# Fitting a helical minibinder to PrtN

A methionine sits in a loop of the gammaproteobacterial pyocin activator protein PrtN, at a spot where helices 1 and 3 of an 88-residue minibinder both meet the target.

The target sequence is: MKKKQENTVTMTHHILLAQFSNRLLIPVEELAESYLGIAVNTAKRKAKSNELPFPCFKMGMSQKSPYVVHLVELVKYIDKRTNEARGLWNEYQYR

The starting binder is: SPEEEQLKRLYKRKDKQADTVWFVNENASKMSKEAKLSLLRAALAELREVLREMKQFRHMTDEDRQGLRDLKMVVEAVELMIELIAAQ

In silico complex, binder last:
Amino acid sequence: MKKKQENTVTMTHHILLAQFSNRLLIPVEELAESYLGIAVNTAKRKAKSNELPFPCFKMGMSQKSPYVVHLVELVKYIDKRTNEARGLWNEYQYR
Amino acid sequence: SPEEEQLKRLYKRKDKQADTVWFVNENASKMSKEAKLSLLRAALAELREVLREMKQFRHMTDEDRQGLRDLKMVVEAVELMIELIAAQ
């Protein structure tokens, strides 16, 4: 099994760059349904209360300024969940 | 108060640079590597100055402390953006 990635560039990183049109800061609203499985308004409330599974922050002071996630943090989240799922799948294969 | 006015000016300076970072972010697929780096490096330099000045305040509200945390994260995010773009 591959050790924890120490480089910031992985296959997941390249795929997400393509998906997000080379953006490195992604509004939480775009992640809510596809990556978190929650409603947009729920994701926004959780971002404000620091309850999302990755760090998020506001770019500006405006109330309309979105909470954003750096793509690297999303990559880390996806890789972590993938490793957890692979571990479980391997367990079933060798029981 | 003079301290409140100083903080308001710092927030304005931060927001101006945040707008530049956001512009680069939203237009990344349409910009050359060199254009992105030029704008981000200039924004980073000013954001670092704002951060240094904000850290000197002794009496901050909870909202101001959150603003400082957000600014630290913006600076780190821009540093990483520059690193990743430069490596392309």
């Amino acid at each position: 099994m591959k050790k924890k990635q120490e480089n910031t560039v992985t296959m997941t990183h390249h795929i997400l760059l393509a998906q997000f049109s080379n953006r490195l800061l992604i509004p939480v609203e775009e992640l809510a349904e596809s990556y978190l499985g929650i409603a947009v308004n729920t994701a926004k409330r959780k971002a404000k209360s620091n309850e999302l599974p990755f760090p998020c922050f506001k770019m500006g002071m405006s109330q309309k300024s979105p909470y954003v996630v750096h793509l690297v943090e999303l990559v880390k989240y996806i890789d972590k969940r993938t490793n957890e799922a692979r571990g479980l799948w391997n367990e079933y294969q060798y029981r | 108060s003079p301290e409140e006015e100083q903080l308001k000016r710092l927030y304005k300076r931060k927001d101006k640079q945040a707008d530049t970072v956001w512009f680069v972010n939203e237009n990344a697929s349409k910009m050359s590597k060199e254009a992105k780096l030029s704008l981000l490096r200039a924004a980073l330099a000013e954001l670092r100055e704002v951060l240094r000045e904000m850290k000197q305040f002794r009496h901050m509200t909870d909202e101001d402390r959150q603003g400082l945390r957000d600014l630290k994260m913006v600076v780190e995010a821009v540093e990483l953006m520059i690193e990743l773009i430069a490596a392309q």

Every structure and outcome described here comes from computation, with nothing measured at the bench.

That methionine is target M59, contacted at the outset by binder A18, V21, W22 and V74. Helix 1 also reaches target N22 to L25 and G60 to M61, while helix 3 covers target L24, L25, F57, H70 and V72. Each step mutates the best design so far and is compared with it.

## Helix 1 at the methionine loop, and a binder loop

Step 1, Y11N, leaves predicted affinity essentially unchanged. Asparagine rests against target M61 as tyrosine does, so the ring seems dispensable. The mutation is not kept.

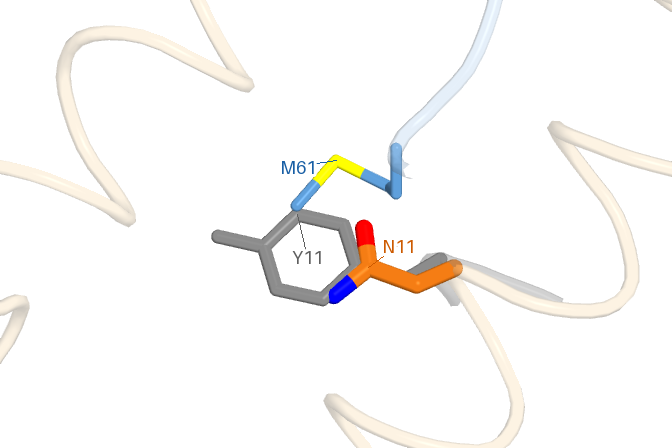
Y11N beside target M61, with the old side chain gray, the new one orange and target residues blue. The close-ups each come from a single predicted structure, whose polar contacts are dashed; a bond that most other predictions lack is treated as absent in the text.

In step 2, A18L is predicted to diminish binding. Leucine still meets target M59, but binder D15 loses both its packing against target M61 and its hydrogen bond to that residue's backbone. The added bulk probably holds the loop away from the helix, and alanine stays.

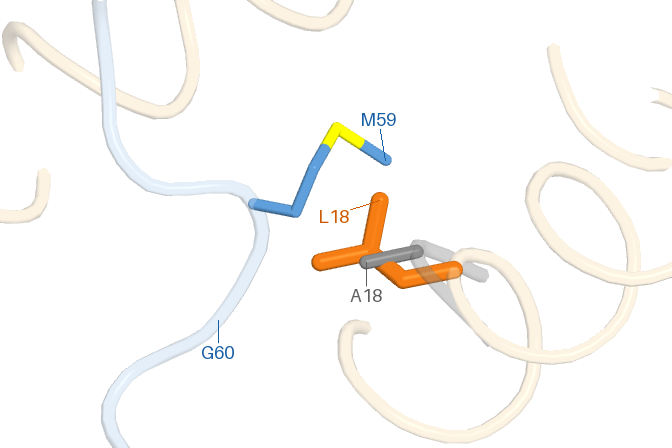
A18L with target M59 and G60.

Step 3 makes F57E in a binder loop, with no real change in predicted binding. Neither side chain touches the target consistently, and the starting design stands.

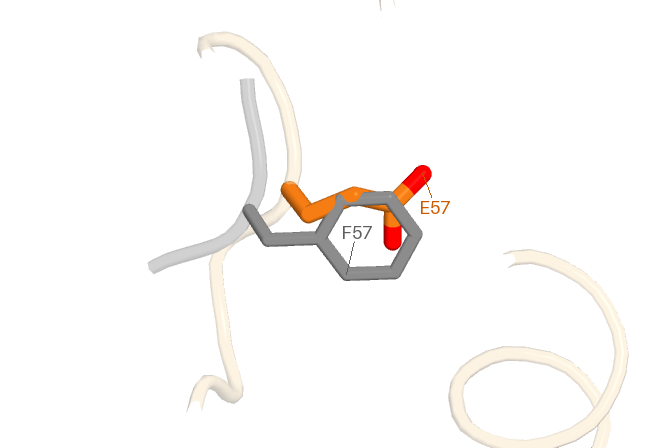
Binder mutation F57E, with no target residue near enough to draw.

## Around target L24 and L25

With M81I in step 4, the design is predicted to bind more weakly. Isoleucine keeps methionine's contacts with target L24 and L25 and adds target H70. A side chain branched near the backbone may fit here less comfortably than a flexible one.

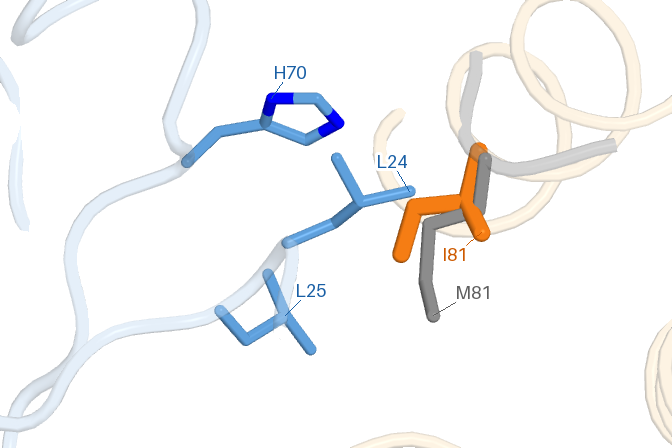
M81I among target L24, L25 and H70.

Step 5, M81L, gives a much poorer predicted binder. Leucine touches the same target residues as isoleucine, so the contacts do not explain the larger penalty. Both results suggest that shape matters as well as hydrophobicity, and M81 is retained.

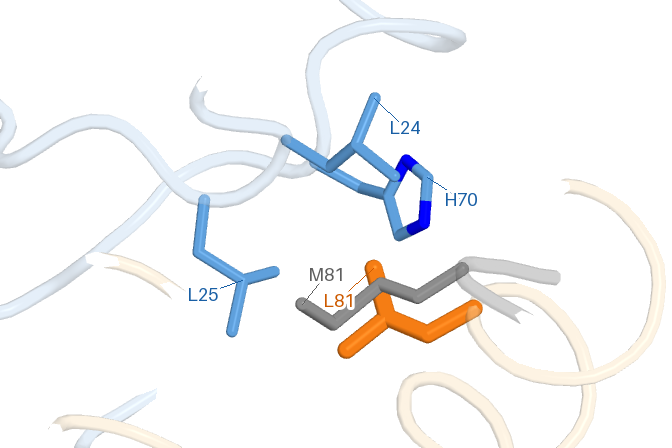
M81L among target L24, L25 and H70.

S29R, in step 6, leaves predicted affinity about level. Serine only grazes target S21 and N22, whereas arginine lies against S21. This peripheral contact apparently adds little, and the mutation is dropped.

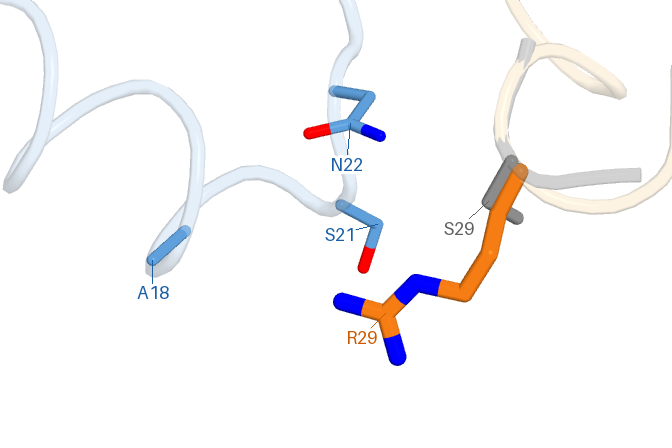
S29R near target A18, S21 and N22.

## Between target L25 and M59

Step 7 introduces W22M, which is predicted to boost binding. Tryptophan spans target P27, M59, P66 and V68, while methionine keeps M59, gives up the others and picks up target L25. A slimmer, flexible chain may settle better between these hydrophobic neighbours. W22M is carried forward.

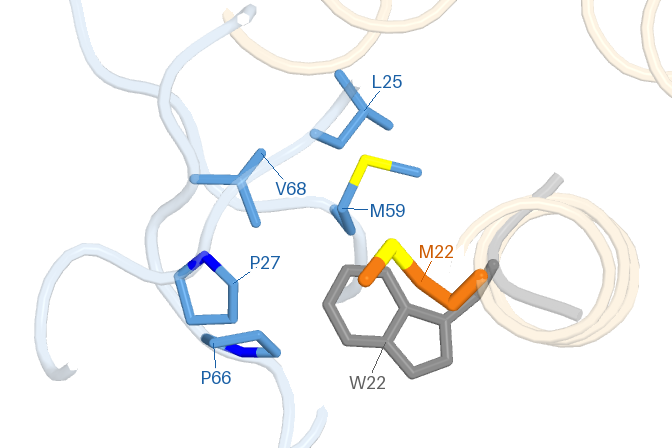
W22M with target L25, P27, M59, P66 and V68.

Predicted affinity is far lower after M81W in step 8. Tryptophan holds on to target L24 but loses L25, and binder A77 and I85 come away from target F57 and L24, respectively. Although binder D70 gains contact with target K58, the large ring appears to unseat helix 3. Methionine stays.

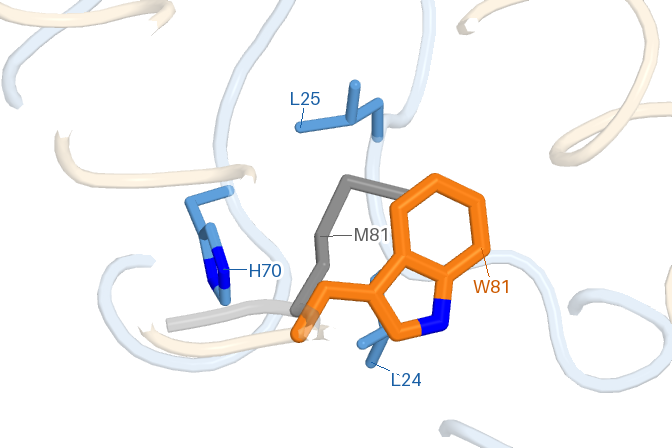
M81W with target L24, L25 and H70.

Step 9, V21W, is predicted to diminish binding severely and is discarded. Valine nestles against target M59, but the tryptophan variant cannot be placed reliably on the target. Crowding is a plausible cause, though there are no dependable new contacts to confirm it.

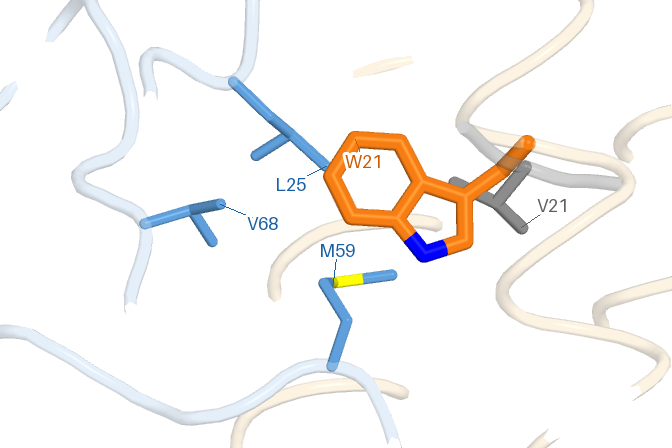
V21W laid onto the earlier design's pose, with target L25, M59 and V68.

## The M61 end of the site, and helix 2

Step 10 applies Y11N to the design carrying W22M, and the result is predicted to bind more tightly. Position 11 still touches target M61, while binder D15 gains a hydrogen bond to the backbone of target S62 and binder D70 meets target K58. The same mutation is neutral in step 1, so its value seems to depend on how M22 seats the helix. The best design so far is now Y11N/W22M.

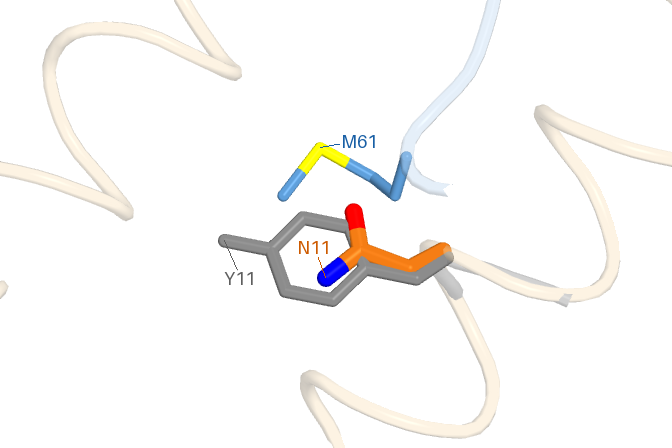
Y11N next to target M61.

On this background, A18L in step 11 makes a far poorer predicted binder. Contact with target M59 persists, but binder D15 loses its packing against target G60 and its hydrogen bonds to the M61 and S62 backbone. As in step 2, a larger residue seems to disturb the neighbouring polar contacts, and alanine is retained.

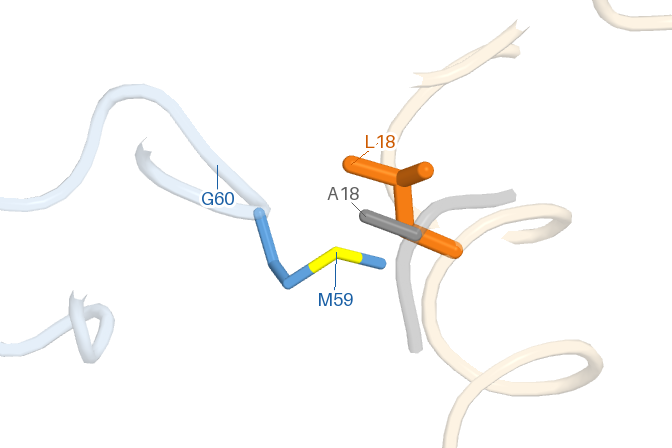
A18L beside target M59 and G60.

Step 12, A42G, has little effect on predicted binding and is not adopted. This helix 2 position makes no lasting target contact as either alanine or glycine.

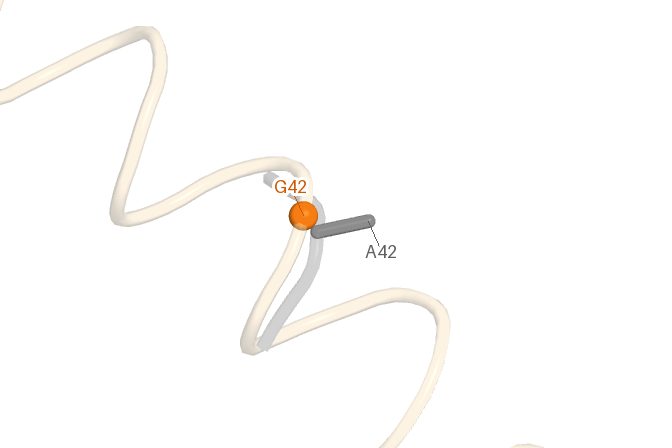
A42G, with no target residue close enough to show.

## Helix 3 and the N22 rim

For L80F in step 13, predicted affinity is lower. Phenylalanine covers target H70 and V72 just as leucine does, but binder A28 parts from target N22 and binder I85 from target L24. Accommodating the ring may tilt the binder, and leucine stays.

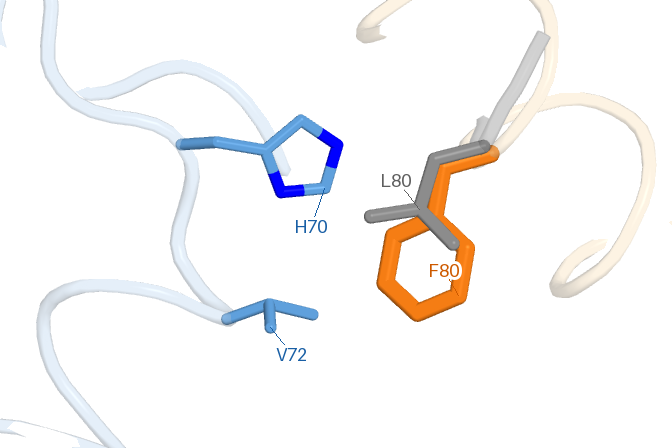
L80F against target H70 and V72.

Step 14, V74A, yields a comparable predicted binder. Alanine keeps valine's contacts with target F57 and M59, and binder M73 gains target P55. Meanwhile binder D15 loses its hydrogen bond to target S62, and binder M22 leaves target L25. Gains and losses may cancel, and the mutation is not kept.

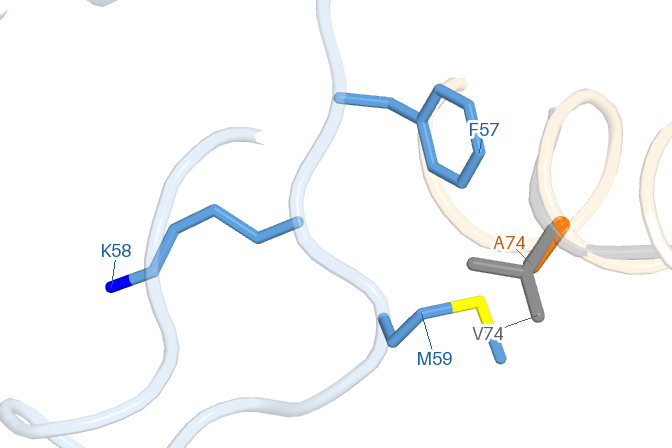
V74A with target F57, K58 and M59.

Predicted binding holds steady with A28S in step 15. Alanine sits against target N22 and serine merely brushes it, suggesting that this rim contact counts for little. The best design so far is unchanged.

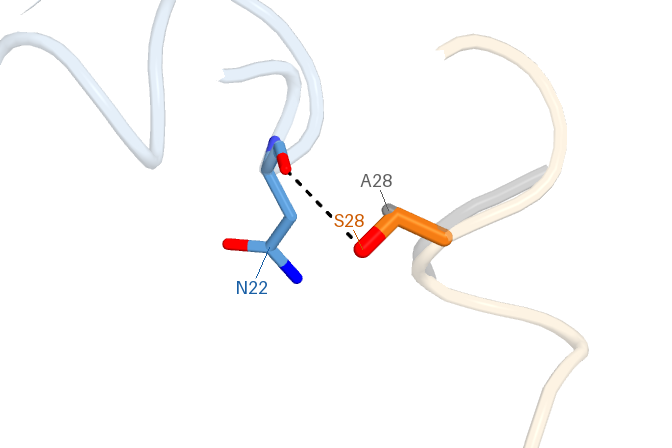
A28S beside target N22.

## Along target F57 to M61

In step 16, K14F gives higher predicted affinity. Lysine touches target G60, while phenylalanine covers both G60 and M61. Binder D70 also gains a hydrogen bond to the backbone of target K58, although binder D15 loses its bond to target S62. Glycine leaves the loop's backbone accessible, and a flat ring plausibly suits both that surface and the adjacent methionine. K14F is carried forward.

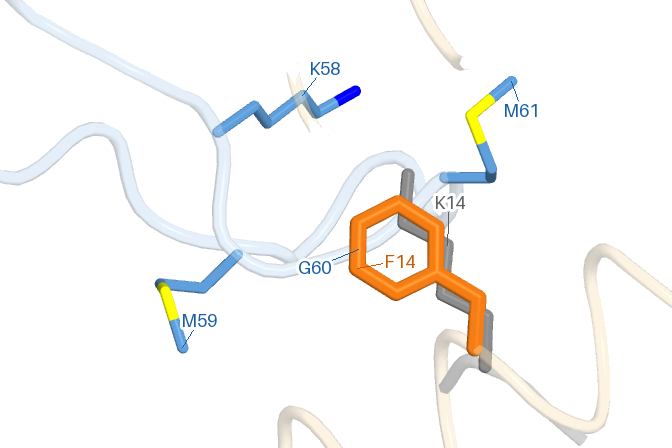
K14F with target K58, M59, G60 and M61.

Step 17 makes A77L, and the design is predicted to bind much more weakly. Leucine keeps target F57 and reaches H70, but binder V74 loses F57, and binder D70 loses both its packing and its hydrogen bond with target K58. The larger side chain probably wedges helix 3 away from the surface, and alanine remains.

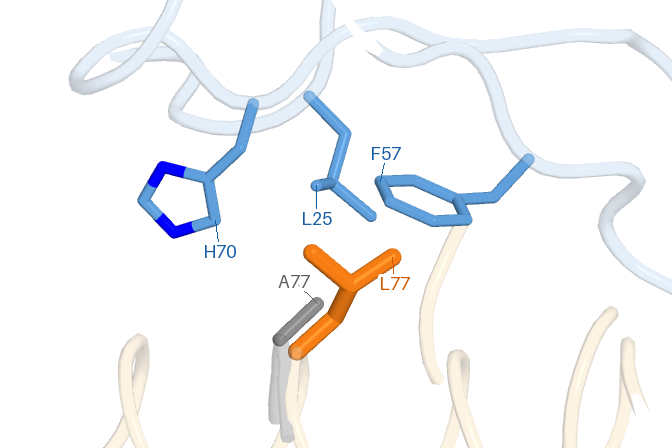
A77L with target L25, F57 and H70.

## The whole interface

The best design overall is Y11N/K14F/W22M, a far better predicted binder than the start, with a confidently modelled interface. In that model, binder M22 touches target V68 as well as L25 and M59, and binder L84 joins M81 and I85 against target L24.

Its sequence is: SPEEEQLKRLNKRFDKQADTVMFVNENASKMSKEAKLSLLRAALAELREVLREMKQFRHMTDEDRQGLRDLKMVVEAVELMIELIAAQ

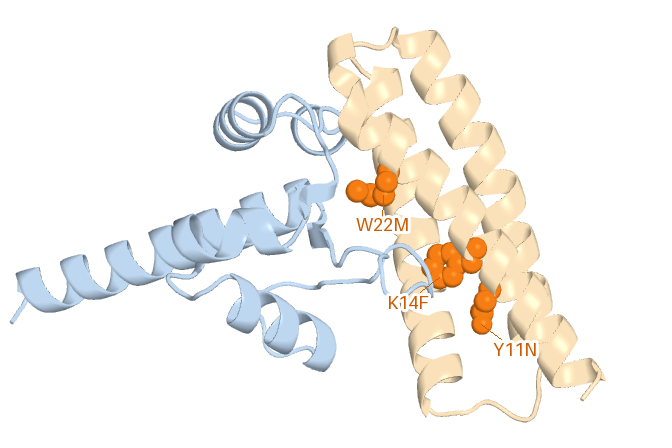
The final complex, with the target pale blue, the binder pale orange and the side chains changed by Y11N/K14F/W22M as orange spheres.

The predictions favor a closely fitted hydrophobic face over target L24, L25, F57 and M59. On binder helix 1, that means a small A18, a compact V21 and a flexible M22 around target M59, with aromatic F14 over target G60 and M61. Asparagine is preferred to tyrosine at position 11 once M22 is present. On helix 3, they favor a small A77 against target F57, leucine at 80 and an unbranched methionine at 81.

Polar contacts frame this face in the model. Binder D15, N25 and D70 hydrogen-bond to the target backbone, and binder E26 forms a salt bridge with target R23, though no mutation tests these residues directly.

The substitutions tried at binder positions 28, 29, 42, 57 and 74 make little predicted difference. What the predictions advise against is extra bulk at 18, 21, 77 or 80, and branched or large aromatic side chains at 81, even when the replacement reaches more of the target.